Biochemist: The target is a fusion of two mouse proteins, LIM/homeobox protein Lhx4 and insulin gene enhancer protein ISL-2, joined by a linker. Its sequence is: GSMQQIPQCAGCNQHILDKFILKVLDRHWHSSCLKCADCQMQLADRCFSRAGSVYCKEDFFKRFGTKCTACQQGIPPTQVVRKAQDFVYHLHCFACIICNRQLATGDEFYLMEDGRLVCKEDYETAKQGGSGGHMGSGGGTPLVAGSPIGHENAVQGSAVEVQTYQPPW

The starting design is a 72-residue minibinder: PENFRLVRIIKLKENLVAYVYKDLNRPRRKAMAVDLGEIYPGYIPIEAYFEEKDMEALDEFLRLVIRLRAQQ

Where does it sit?

Structural biologist: Its fourth strand pairs with the target's backbone at I21, K23 and C47. Its helix lies across target K19, F20 and A44, and a loop reaches target F48 and F61. All the structures and outcomes here are computed predictions, plausible but unconfirmed by measurement.

Biochemist: The first trial is F50Q+E56W. Binder F50, on the fourth strand, rests against target F20, while E56, on the helix, forms a salt bridge with target K19. Do these swaps strengthen binding?

Structural biologist: No, predicted binding gets much weaker, with no reliable placement of the binder. Losing the aromatic contact, the charge pair or both could be responsible.

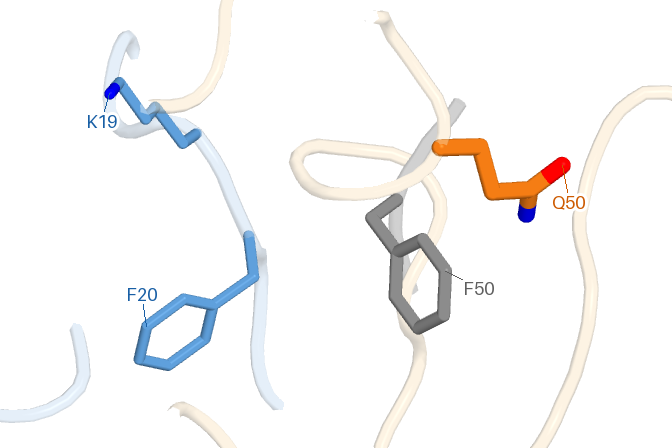
F50Q is overlaid on the earlier pose, with the old side chain gray, the new one orange, and target K19 and F20 blue. The close-ups each come from a single predicted structure, whose polar contacts are dashed; some don't hold up in repeat predictions, and the text doesn't count them.

Biochemist: Binder loop residue G42 grazes target C47, F48 and S49, and helix residue E60 leans on target F20. How's binding affected by G42M+E60I?

Structural biologist: Very negatively, in the prediction. No dependable complex emerges, so I can't describe new contacts or blame either swap individually.

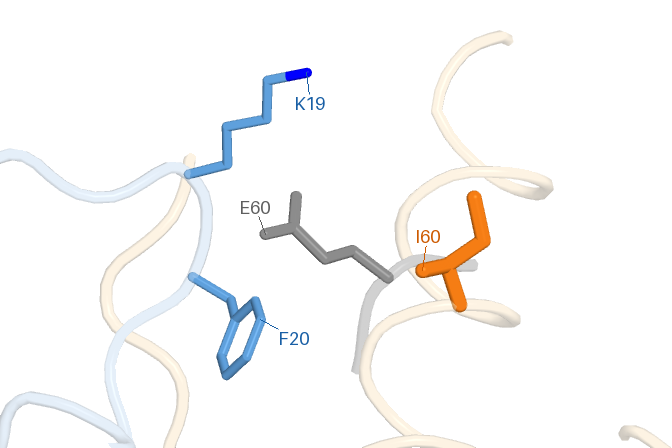
E60I is overlaid on the earlier pose beside target K19 and F20.

Biochemist: F50Y adds a hydroxyl to the binder ring that meets target F20. I need something at least as good as the starting design. Does it clear that bar?

Structural biologist: No, it is predicted to fall far short, and its position is uncertain. The ring may occupy a snug, nonpolar spot that accommodates a hydroxyl poorly.

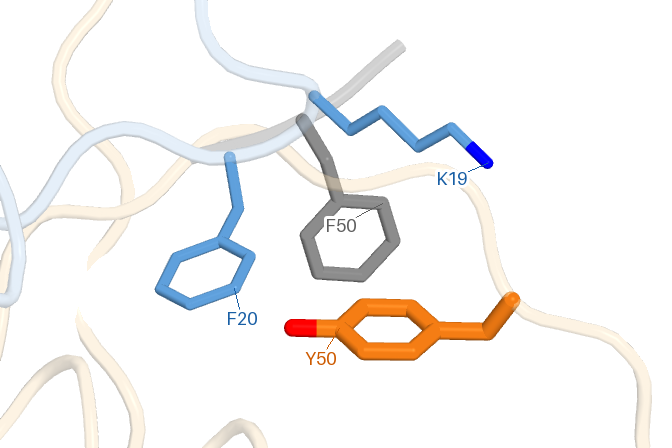
F50Y is overlaid on the earlier pose beside target K19 and F20.

Biochemist: A48, on the binder's fourth strand, lightly contacts target F20, I21 and L22. How does A48S alter recognition?

Structural biologist: Predicted recognition worsens sharply, leaving no convincing bound arrangement. Serine may bury a polar group among greasy residues without a hydrogen-bond partner.

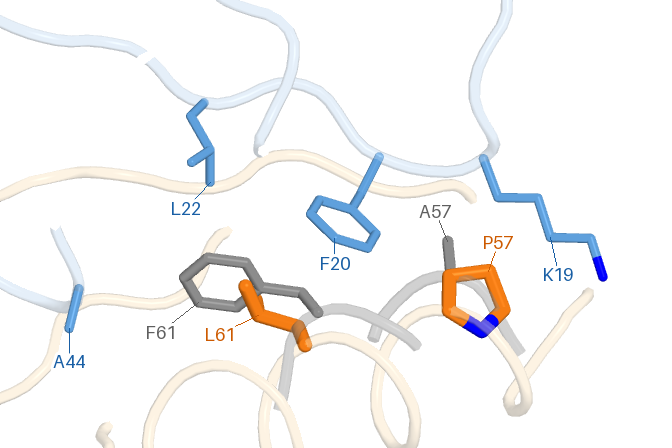
F61L and A57P are shown with target K19, F20, L22 and A44.

Biochemist: One trial comes just before A48S, and that is A57P+F61L, in the binder's helix. A57 touches target K19, and binder F61 sits against target F20 and L22. Does that pair reduce affinity?

Structural biologist: Yes, it greatly reduces predicted affinity, and the binder can't be placed with confidence. Proline may distort the helix, and leucine may cover the patch less fully than phenylalanine, but the effects aren't separated. Neither this pair nor the A48S swap that follows it is kept.

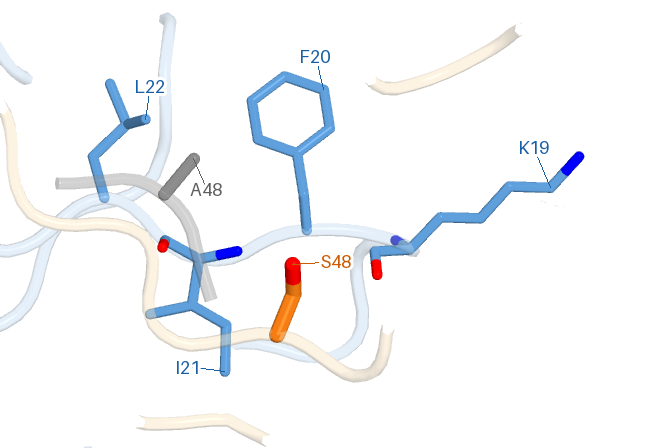
A48S is overlaid on the earlier pose beside target K19, F20, I21 and L22.

Biochemist: Binder strand residue Y49 pairs its backbone with target I21 and lies against target K23. Binder E56 pairs with target K19. Is binding enhanced by Y49V+E56K?

Structural biologist: No, modelled binding is greatly diminished, with no trustworthy pose. Valine lacks the ring's broad surface, and the new lysine could repel target K19. Either might matter.

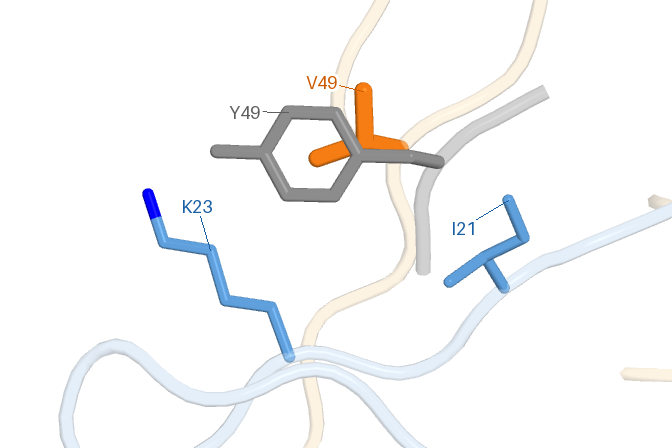
Y49V is overlaid on the earlier pose beside target I21 and K23.

Biochemist: Does E60Y alone, where the binder's helix meets target F20, strengthen binding?

Structural biologist: No, computed binding gets much weaker, and no clear complex forms. Both variants replacing this glutamate fare badly, so its charge or flexibility may suit the spot.

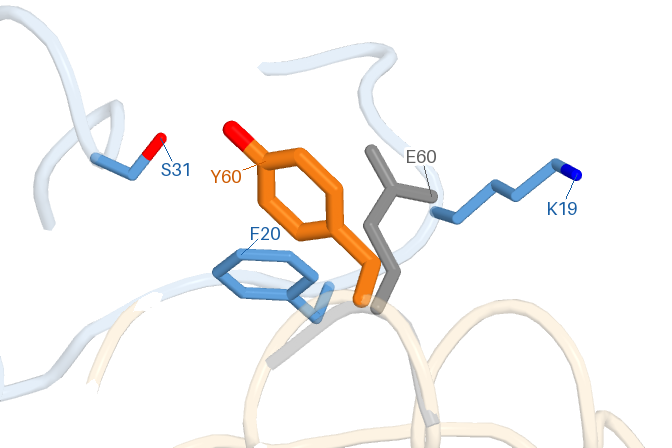
E60Y is overlaid on the earlier pose beside target K19, F20 and S31.

Biochemist: Y49E replaces the binder ring lying on target K23 with an acid. How's binding affected?

Structural biologist: Negatively, by a wide predicted margin. There is no reliable pose to support a salt bridge. The lysine's hydrocarbon stem may favor a ring alongside it.

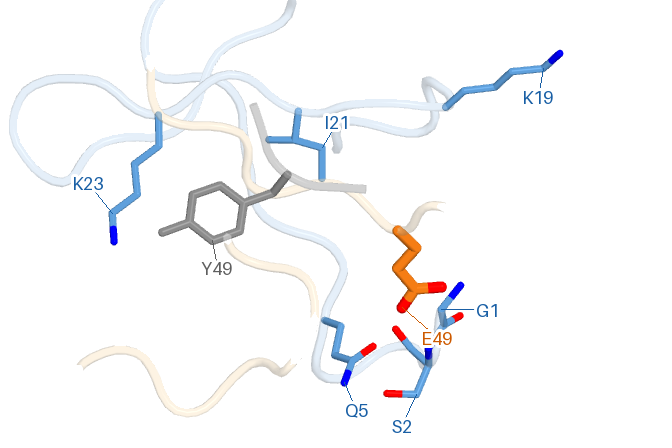
Y49E is overlaid on the earlier pose near target K19, I21 and K23.

Biochemist: Binder loop residue L36 brushes target D45 and R46. Is L36E at least as good as the start, still the best design so far?

Structural biologist: Yes, it is predicted to surpass it, and is carried forward. E36 skims target E152, A154 and Q156. Elsewhere, binder R8 gains a hydrogen bond to target Q163, and binder I9 a backbone bond to target E161. The benefit may lie in engaging the target's C-terminal stretch, as E36's own contacts explain little.

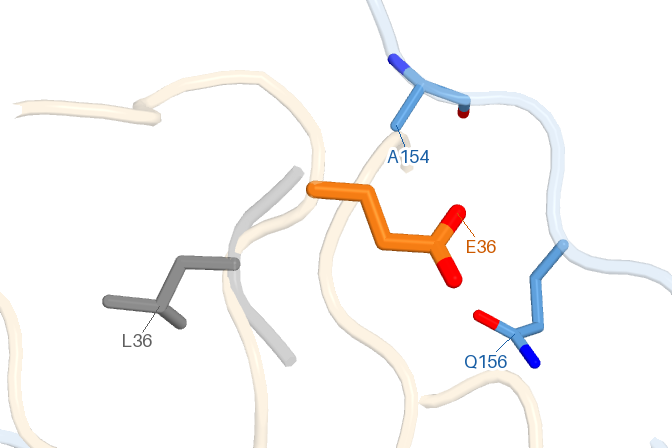
L36E is shown near target A154 and Q156, with the old binder overlaid on the new pose.

Biochemist: Binder loop residue Y40 nestles against target F48, F61 and P77. How does Y40F alter recognition?

Structural biologist: Predicted recognition is about unchanged. Phenylalanine keeps those contacts, suggesting that the ring matters more than the hydroxyl. Binder I9 loses its bond to target E161, and the design stays with Y40.

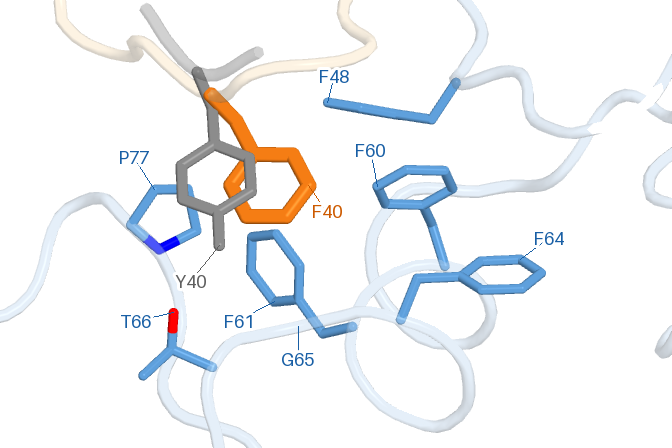
Y40F is shown among target residues including F48, F61 and P77.

Biochemist: Y49E comes up again, now with E36 present. Binder Y49 still meets target I21 and K23. Does the swap reduce affinity here?

Structural biologist: Yes, expected affinity drops steeply, again without a credible pose. The same result in both backgrounds strengthens the case for the ring.

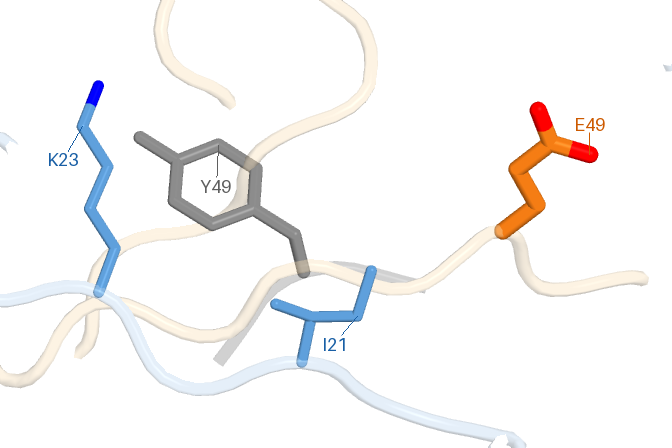
Y49E is overlaid on the earlier pose beside target I21 and K23.

Biochemist: On the binder's fourth strand, E47 pairs its backbone with target K23, and A48 grazes target F20, I21 and L22. Is binding enhanced by E47L+A48S?

Structural biologist: No, it is predicted to be much diminished, though both positions keep those contacts. The salt bridge to target R46 passes from binder E38 to E36, and binder Q72 gains contact with target M41. Binder L6 loses target V160, and binder I9 its bond to target E161. Serine is a suspect, given its earlier result alone, but leucine may contribute.

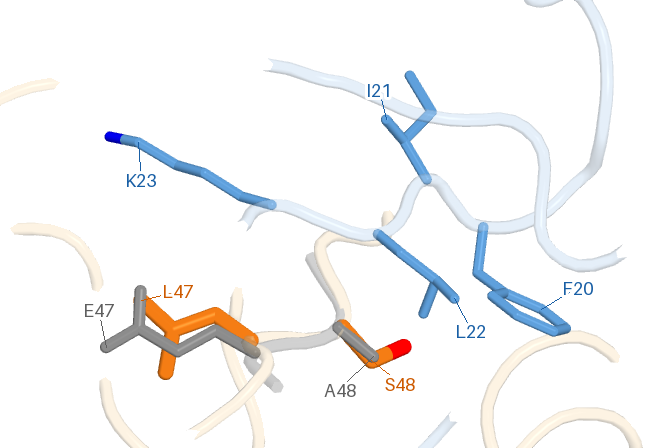
E47L+A48S is shown with target F20, I21, L22 and K23.

Biochemist: Binder loop residue Y43 rests on target R46 and F48. Does Y43A strengthen binding?

Structural biologist: Yes, it strengthens predicted binding and joins L36E in the best design so far. Alanine still touches target F48, and binder E38 gains a backbone hydrogen bond to target R46. Binder I9, V65 and L68 lose their links to target E161, D45 and A44, respectively. Removing the rigid ring may let the loop settle better.

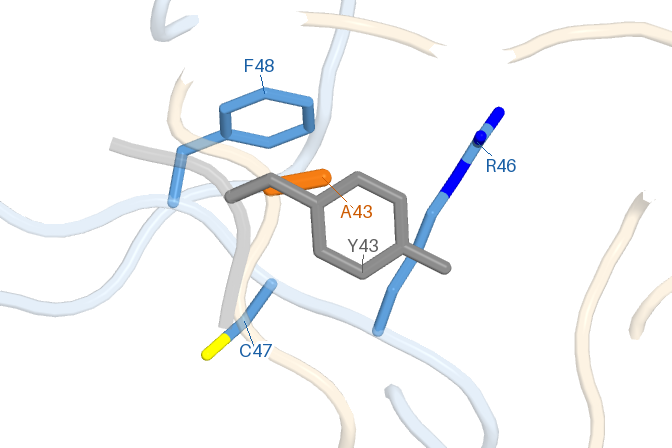
Y43A is shown with target R46, C47 and F48.

Biochemist: Y21, on the binder's second strand, touches target P167 in the starting design but now has no consistent partner. How's binding affected by Y21Q?

Structural biologist: Very negatively, the model predicts. Glutamine finds no lasting contact either, the binder shifts, and its E38 loses salt bridges to target R46 and K57. The effect looks indirect, perhaps because the tyrosine supports the binder's own fold.

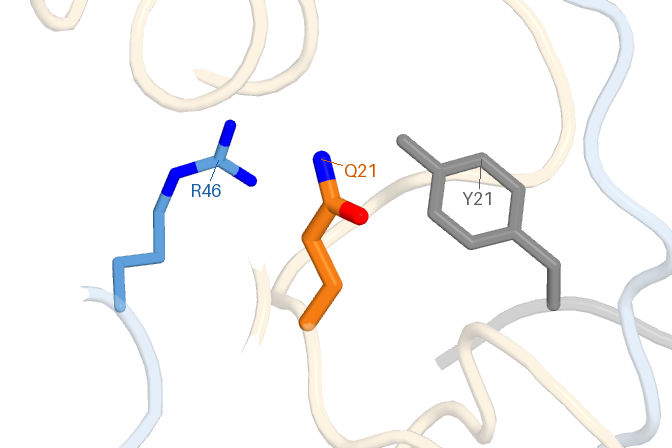
Y21Q is shown with target R46, with the old binder overlaid on the new pose.

Biochemist: In the binder's loop, G42 skims target C47 and F48, and A43 touches target F48. Does G42E+A43M at least match the best design so far?

Structural biologist: Yes, it is predicted to surpass it, and both swaps are kept. The binder repositions, with E42 against target F48, F60 and F61, and M43 against target R46 and F48. Binder V65 regains target D45. Flexible side chains may cover this aromatic patch without the constraint of a ring at 43, though neither swap can be credited alone.

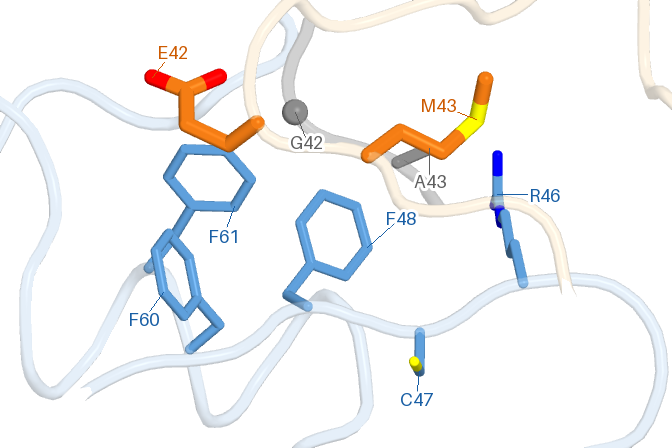
G42E+A43M is shown with target R46, C47, F48, F60 and F61.

Biochemist: Which design is best overall?

Structural biologist: The one carrying L36E+G42E+Y43M, which is predicted to bind far better than the start: PENFRLVRIIKLKENLVAYVYKDLNRPRRKAMAVDEGEIYPEMIPIEAYFEEKDMEALDEFLRLVIRLRAQQ

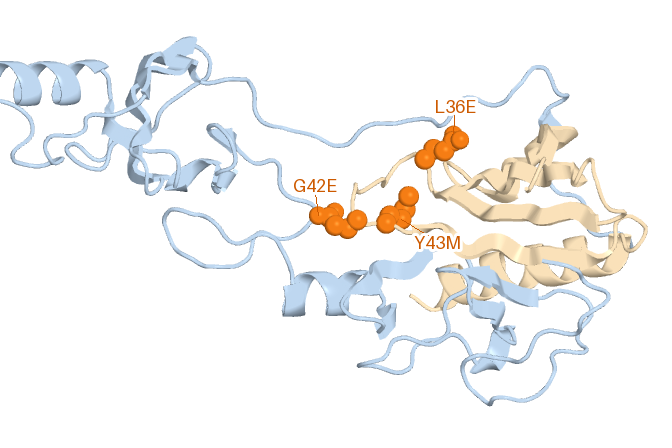
The whole final complex is shown with the target pale blue, the binder pale orange, and side chains changed from the start as orange spheres.

Biochemist: So what does this target want from a binder?

Structural biologist: The predictions favor a strand that pairs with the target through binder I44, I46, E47 and Y49, with hydrophobic I46 against target L22, V24 and L34. They favor alanine at binder 48, tyrosine at 49 and phenylalanine at 50. On the binder's helix, they favor keeping acidic E56 and small A57 by target K19, and E60 and F61 by target F20, though much of that evidence comes from paired swaps.

In the binder's loop, they favor glutamate at 36 and 38, an aromatic ring at 40, and E42 with M43 over target F48. The final model also has the binder's first strand pairing with target Q163 and Y165.

They argue against adding hydroxyls at binder 48 or 50, an acid at 49, tyrosine at 60, or glutamine in place of Y21, which seems to matter even without a steady target contact.